Researcher: The target is methionine–tRNA ligase from Planctomycetota, possibly just one domain of it, and the binder is an 82-residue minibinder.

Target sequence: MAENQENEAGDAAEAETPITFDDFTKVELRTAKVLEVEPHPKADRLWLLKIDGGDEQRQIVAGVRSHYTADELLGKTIVVVWNLQPATIRGVESKGMLLAVQDGEVVRLLGPDGKVSPGCRVG

Starting binder: QKYSKEQLAVFRSMLAEAERAAKGYTSQMRKDMKKDVEDIIEEALEKYGGDDFEAFKAEALKDFGEIILSYFQSGYRPRRNR

Co-folded model of the target and the binder:
């Protein structure tokens, strides 16, 4: 919130205006396979996932533990925002963000509707 | 474990913000985030106690922002400020 009139119009435009194709292309989405699942050592309601993004394995932290057990996540192919700014979450580095859907009390991870390799571009 | 007045204010403020951020989340995720805030505050208290309120506050706020980020995955609706 920086400007009076232009910011309110700008905020409303951002909230109500379609994004551009250029805006969308700033986000790098790819498939990744969950190789390992562990409770976060200091935030045990979060999952620590080791994921295979094809050309690189990474670690992400994900807040879906109340909806997925470790066994349900292991081996799953998910969709990851690959170029998200890395974060440190209670001492653990997270390099990406998985995508999920909430429908009422149900949460489901986004993934391909059939078998694909890790590291595929998602568009 | 005893909180100073200032530490308790930080704790209560973070709980209130967590409740606002989790609006619309599943009931279980709201419970999980509340517990995460409690754990953050308790750990900061153990690390800094009552001896360094600014270090306590900085640690707790940093961890809180990081926890919130971990729950703001696609499919969740973050609170929009105006």
């Amino acid at each position: 919130m920086a400007e009076n009139q232009e910011n309110e119009a700008g905020d409303a435009a951002e909230a109500e205006t379609p994004i551009t194709f250029d805006d969308f292309t700033k986000v790098e989405l790819r498939t990744a396979k969950v190789l390992e699942v562990e409770p976060h050592p200091k935030a045990d309601r979060l999952w620590l996932l080791k994921i295979d993004g094809g050309d690189e394995q990474r670690q992400i932290v994900a807040g879906v533990r109340s909806h997925y057990t470790a066994d349900e996540l292991l081996g799953k192919t998910i969709v990851v925002v690959w170029n998200l700014q890395p974060a440190t979450i209670r001492g653990v580095e997270s390099k990406g963000m998985l995508l999920a859907v909430q429908d009422g009390e149900v949460v489901r991870l986004l993934g391909p509707d059939g078998k694909v390799s890790p590291g595929c571009r998602v568009g | 474990q005893k909180y100073s007045k200032e530490q308790l204010a930080v704790f209560r403020s973070m709980l209130a913000e967590a409740e606002r951020a989790a609006k619309g989340y599943t009931s279980q995720m709201r419970k999980d985030m509340k517990k995460d805030v409690e754990d953050i505050i308790e750990e900061a208290l153990e690390k800094y106690g009552g001896d360094d309120f600014e270090a306590f506050k900085a640690e707790a706020l940093k961890d809180f922002g990081e926890i919130i980020l971990s729950y703001f995955q696609s499919g969740y609706r973050p609170r929009r400020n105006r």

What does the site look like?

Modeller: It combines charged loop residues, including target D44, R45 and R90, with nonpolar ones such as L46, I89, M97 and V107. The binder meets it with helices 2 and 3 and their adjoining loops. All structures and binding outcomes here are computed predictions, not measurements. Each trial is compared with the template, the best design so far.

Researcher: Trial 1 is D32H/I67V. Binder D32, in helix 2, lies against target R45 and hydrogen-bonds to S66, while binder I67, in helix 3, touches target R90. What happens?

Modeller: The pair is predicted to be beneficial and becomes the template. H32 keeps those contacts and adds target D44, and V67 still touches R90. The pose shifts, and binder K35 and D36 form salt bridges with target D44 and R45, respectively. Better charge pairing may explain the gain, though neither substitution is isolated.

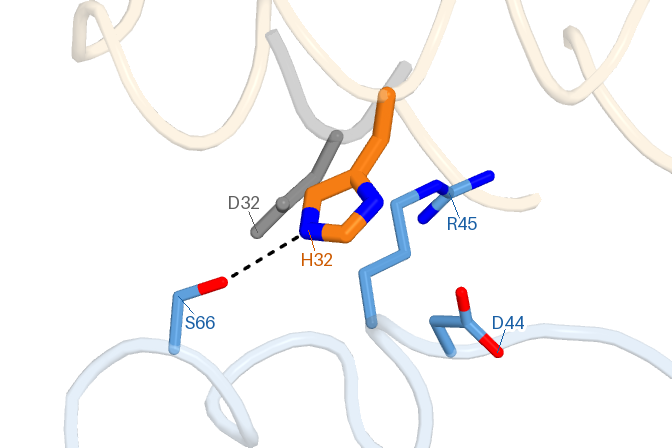
D32H is shown with the old side chain in gray, the new one in orange, and target D44, R45 and S66 in blue. Dashes in these pictures mark polar contacts in a single prediction; some don't hold up in repeat predictions, and the text doesn't count them.

Researcher: Trial 2 is E66H/Y76I. Binder E66, in helix 3, contacts target T88, I89 and R90 and hydrogen-bonds to the R90 and G91 backbone. Binder loop residue Y76 covers target A100, V101, Q102 and V107.

Modeller: Predicted binding is greatly reduced. H66 makes only a hydrogen bond to the target T88 backbone, I76 loses V101, and binder G75 loses its backbone bond to target A100. New contacts from binder Q73 and S74 apparently cannot replace that anchoring.

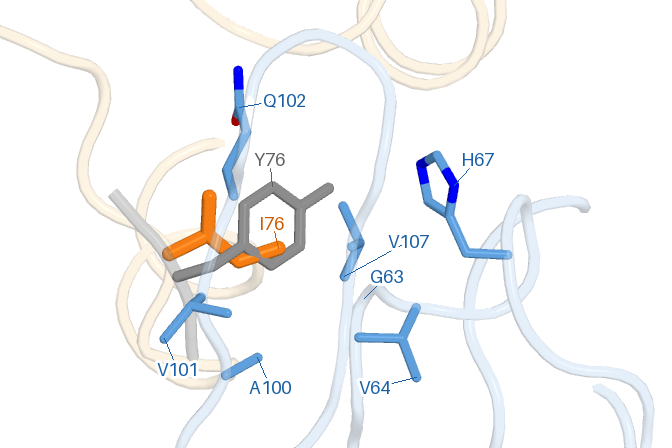
Y76I is shown with target A100, V101, Q102 and V107.

Researcher: What about trial 3, H32Q/E66N? Binder H32 touches target D44, R45 and S66, and binder E66 holds the target stretch from T88 to G91.

Modeller: This is computed to be highly unfavorable. The binder cannot be placed reliably, so its new contacts are unknown. Asparagine, shorter and uncharged, may miss the backbone that glutamate reaches, but H32Q could also contribute.

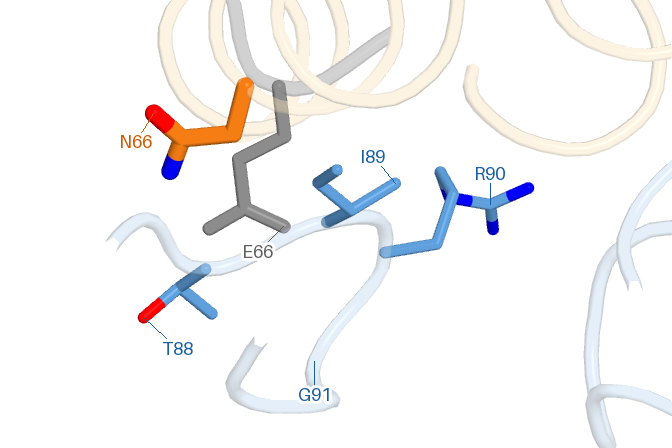
E66N is overlaid on the template's pose beside target T88, I89, R90 and G91.

Researcher: Trial 4 makes Y25L/D36W. Binder Y25, in a loop, only grazes target Q102, and D36, in helix 2, forms a salt bridge with target R45.

Modeller: The variant is expected to be a much weaker binder, and no dependable pose emerges. Tryptophan removes the charge that pairs with R45 and adds considerable bulk, which is a plausible cause alongside the loss of tyrosine.

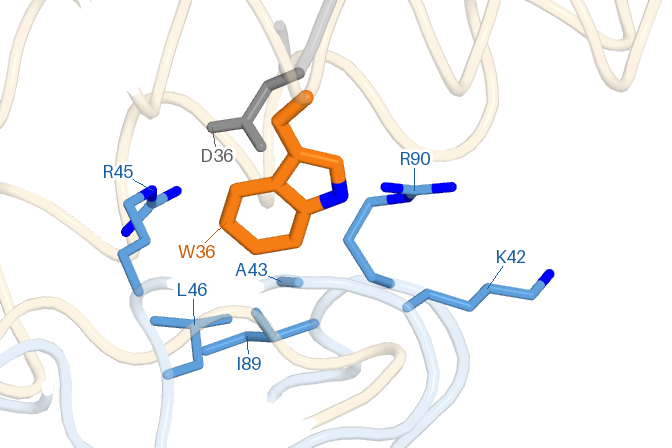
D36W is overlaid on the template's pose near target K42, R45, L46 and R90.

Researcher: Trial 5 is H32D/Q73P. Binder H32 sits against target D44, R45 and S66, and Q73, in helix 3, against target M97.

Modeller: It is predicted to be strongly deleterious. D32 forms a salt bridge with target R45 and P73 still touches M97, but the pose moves. Binder K35 loses its bridge to target D44, and binder E66 its bonds to the target backbone. Proline lacks an amide hydrogen and may distort the helix, though its effect is not separated from the reversal at 32.

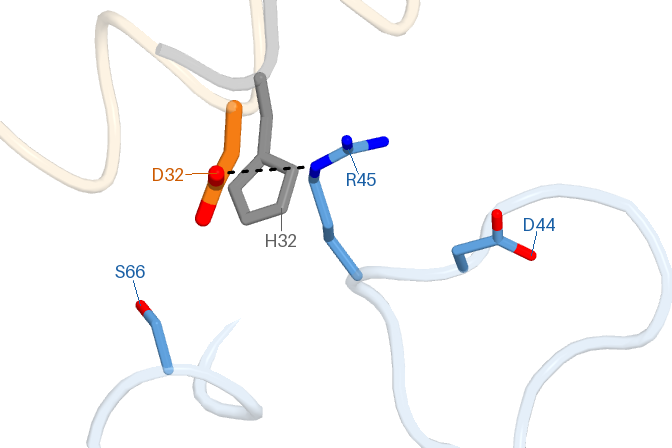
H32D is shown with target D44, R45 and S66.

Researcher: In trial 6, Y25N/R80K, both positions are in binder loops. Y25 brushes target Q102, and R80 has no consistent partner on the target.

Modeller: The pair is expected to reduce affinity sharply, and the binder's placement becomes uncertain. The old contacts do not explain this. Perhaps Y25 supports the binder's own structure.

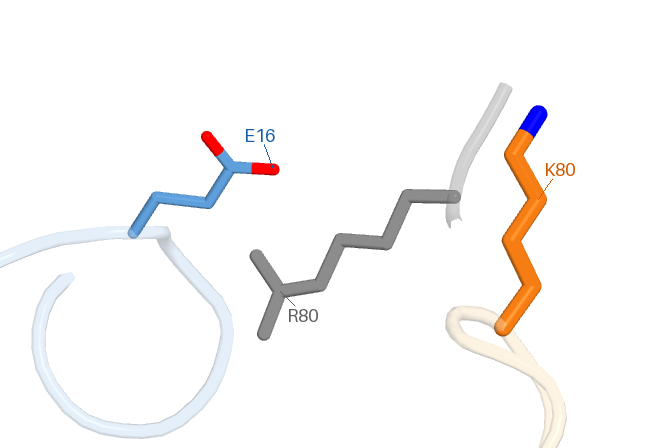
R80K is overlaid on the template's pose with target E16.

Researcher: And trial 7, Y25T/M29Y? Binder Y25 has its light touch on target Q102, while M29, in helix 2, makes no lasting target contact in this template.

Modeller: Predicted binding is much reduced. T25 still grazes Q102, and Y29 hydrogen-bonds to the target G63 backbone. However, binder H32 loses target D44, and binder Y76 loses target A100 and V101. The new ring may crowd its neighbors, or threonine may reshape the loop.

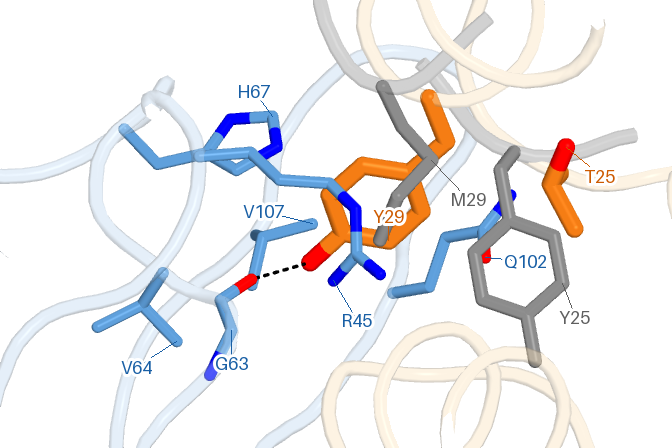
M29Y and Y25T are shown with target R45, G63, H67, Q102 and V107.

Researcher: Trial 8 is S70A/Y76M. Binder S70, in helix 3, hydrogen-bonds to target R45 and touches I89. Binder Y76 rests on target A100, V101, Q102 and V107.

Modeller: This is computed to be favorable, and both substitutions enter the template. A70 sits against target L46 and I89, while M76 retains Q102 and V107. Binder K35 and D36 settle against target R45, although binder H32 loses its hydrogen bond to target S66. Alanine plausibly suits both the helix and its nonpolar neighbors, but methionine may share the credit.

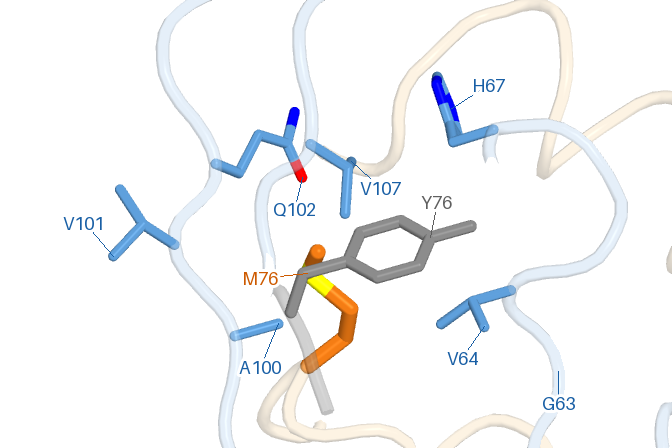
Y76M is shown with target A100, V101, Q102 and V107.

Researcher: Trial 9 is E43R/R82L. Binder E43, in helix 2, makes a salt bridge with target R90, and the binder's terminal R82 has no stable target contact.

Modeller: It is expected to reduce affinity greatly. R43 puts a positive charge beside R90, L82 stays unengaged, and binder E66 no longer lies against target T88 and I89. Repulsion in place of a salt bridge is the likely cause.

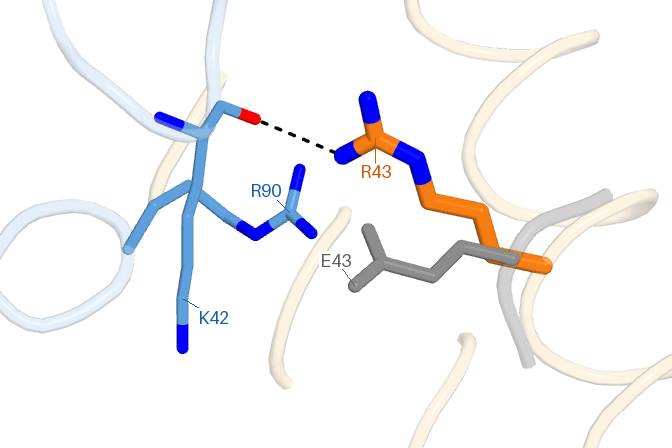
E43R is shown with target K42 and R90.

Researcher: How does trial 10, Y71L/R80K, fare? Binder Y71, in helix 3, lies against target L46 and G63, and binder R80 now touches target A15.

Modeller: It is predicted to be deleterious. L71 only skims target R45, K80 has no regular partner, and binder K35, D36 and D39 lose contacts with R45, despite some gains elsewhere. Leucine may be too short to fill the tyrosine's place.

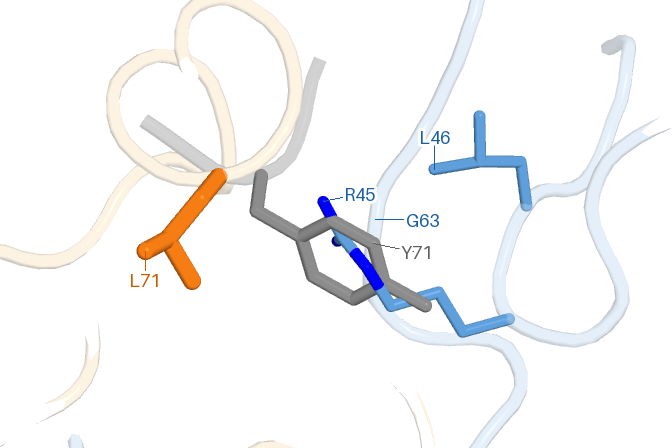
Y71L is shown with target R45, L46 and G63.

Researcher: Trial 11 is Y71F/R79H. Binder Y71 again starts on target L46 and G63, while loop residue R79 has no persistent target contact.

Modeller: This is expected to be a far weaker binder. Neither new residue engages the target steadily. Binder S74 loses its hydrogen bond to the target G63 backbone, and binder D39 its salt bridge to target R45. Since neither leucine nor phenylalanine keeps the tyrosine's contacts, the hydroxyl may matter as well as the size, though both trials carry a second substitution.

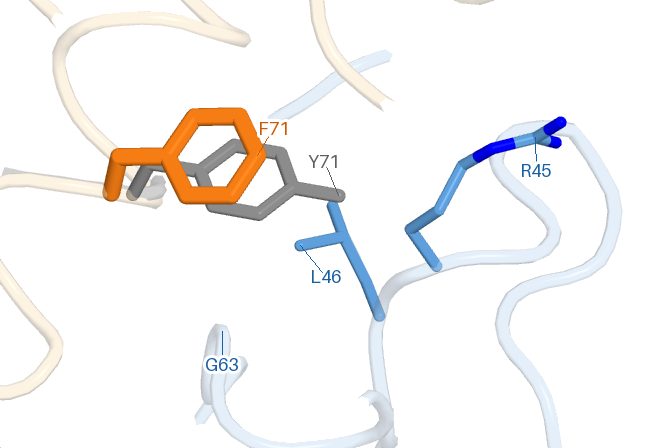
Y71F is shown with target R45, L46 and G63.

Researcher: Trial 12 makes Y25I/K35V. Binder Y25 grazes target Q102, and K35, in helix 2, lies along target R45.

Modeller: The result is computed to be very unfavorable, with no trustworthy pose. Valine is short and less suited to helices than lysine, but losing Y25 could equally be responsible.

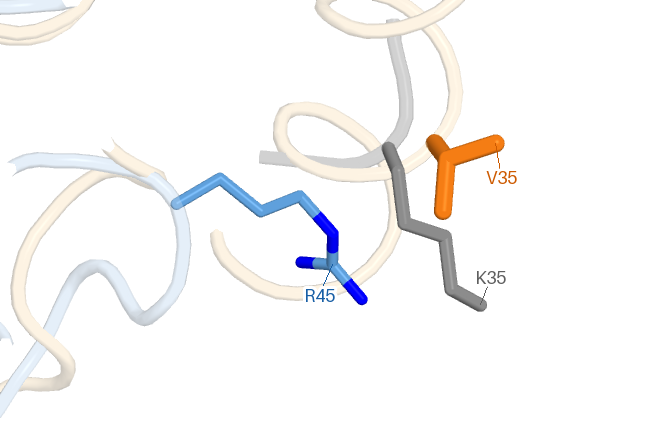
K35V is overlaid on the template's pose beside target R45.

Researcher: Trial 13 is V67I/R80Y. Binder V67 touches target R90, and binder R80 touches target A15.

Modeller: The pair is expected to enhance affinity and becomes the template. I67, the starting residue, still contacts R90, Y80 has no steady partner, and binder M76 gains target A100. Isoleucine may fit the arginine's aliphatic stem more fully, but the contacts change too little to settle the cause. The valine in trial 1 may simply have accompanied a useful histidine.

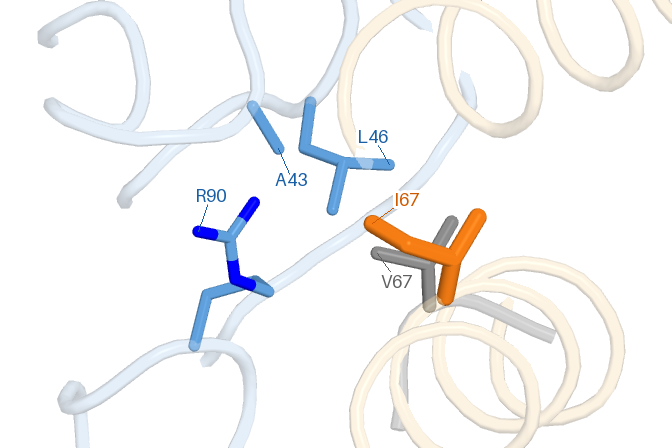
V67I is shown with target A43, L46 and R90.

Researcher: What of trial 14, Y25Q/D39N? Binder Y25 brushes target Q102. Binder D39, in helix 2, forms a salt bridge with target R45 but also sits near the like-charged D44.

Modeller: Predicted binding is sharply reduced. Q25 lightly touches target Q102 and E105, and N39 makes no sustained contact. Binder D36 also loses its bridge to target R45, and binder G75 its backbone bond to target A100. Attraction to R45 may outweigh repulsion from D44, although every variant replacing Y25 fares this poorly.

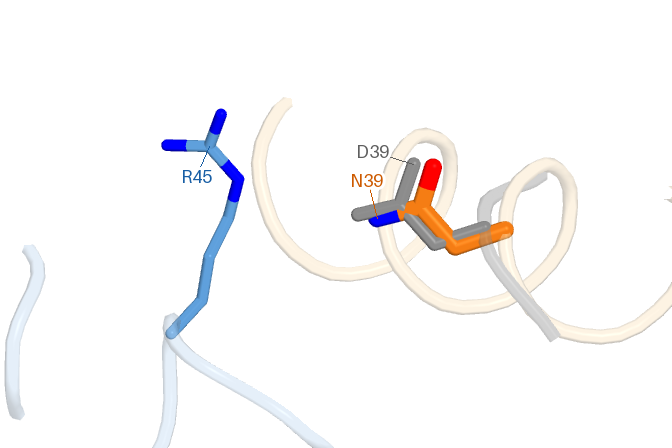
D39N is shown with target R45.

Researcher: Trial 15 is D36E/E66K. Binder D36 lies against target R45 and pairs with its charge. Binder E66 contacts target T88 and I89 and hydrogen-bonds to the R90 backbone.

Modeller: It is predicted to be severely deleterious, and the pose is too uncertain to read. Lysine cannot accept a hydrogen bond as glutamate does, and would bring positive charge near R90. The longer acid at 36 cannot be judged separately.

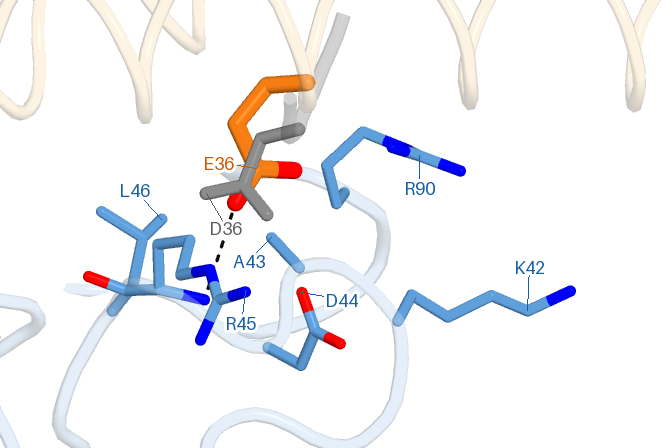
D36E is shown with target K42, D44, R45 and R90.

Researcher: Trial 16 is D36V/E66D, starting from the same contacts: binder D36 with target R45, and binder E66 with target T88, I89 and R90.

Modeller: This is computed to be strongly unfavorable, again without a reliable pose. Valine cannot form the salt bridge, and aspartate keeps the charge at 66 with less reach. Either could account for the loss.

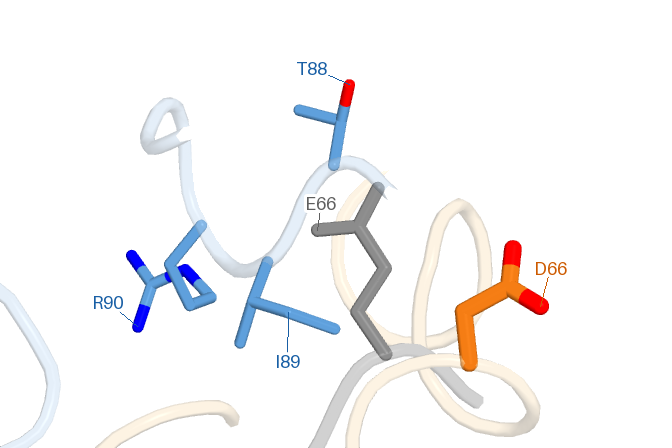
E66D is overlaid on the template's pose beside target T88, I89 and R90.

Researcher: Which design is best overall?

Modeller: The template from trial 13, which differs from the start by D32H/S70A/Y76M/R80Y. Its predicted binding is greatly improved over the start, and its interface is modelled with confidence.

Its sequence: QKYSKEQLAVFRSMLAEAERAAKGYTSQMRKHMKKDVEDIIEEALEKYGGDDFEAFKAEALKDFGEIILAYFQSGMRPRYNR

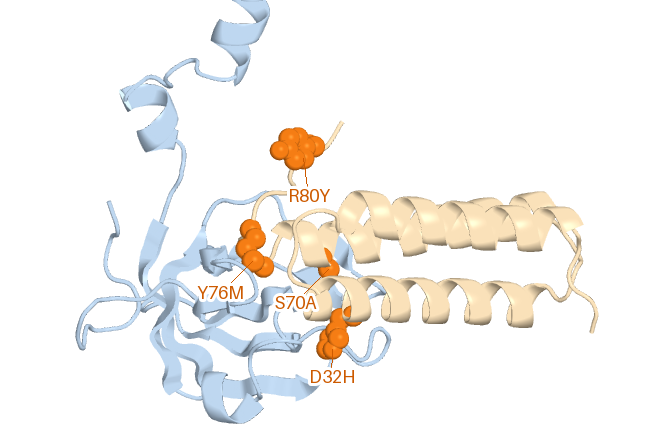
The whole final complex is shown with the target in pale blue, the binder in pale orange, and side chains that differ from the start as orange spheres.

Researcher: So what does this target want from a binder?

Modeller: The predictions favor acidic side chains around the target's arginines: binder D36 and D39 for target R45, and binder E43 and D63 for target R90. They also favor glutamate at binder position 66, where it reaches the R90 backbone.

The preferred packing places binder H32 against target R45, R65 and S66, binder I67 against target R90, and a small nonpolar A70 against target L46 and I89. Binder Y71 meets target L46 and G63, and a flexible, hydrophobic M76 covers target A100, Q102 and V107. Hydrogen bonds from binder G24, T26, S27, S74 and G75, positions never varied, complete the interface.

Because the substitutions come in pairs, each individual preference is an inference. With that caution, the predictions favor keeping tyrosine at binder position 71, and at 25 despite its slight target contact. They argue against positive charge at 43 or 66, a shorter side chain at 66, proline at 73, and removing the acids that face target R45.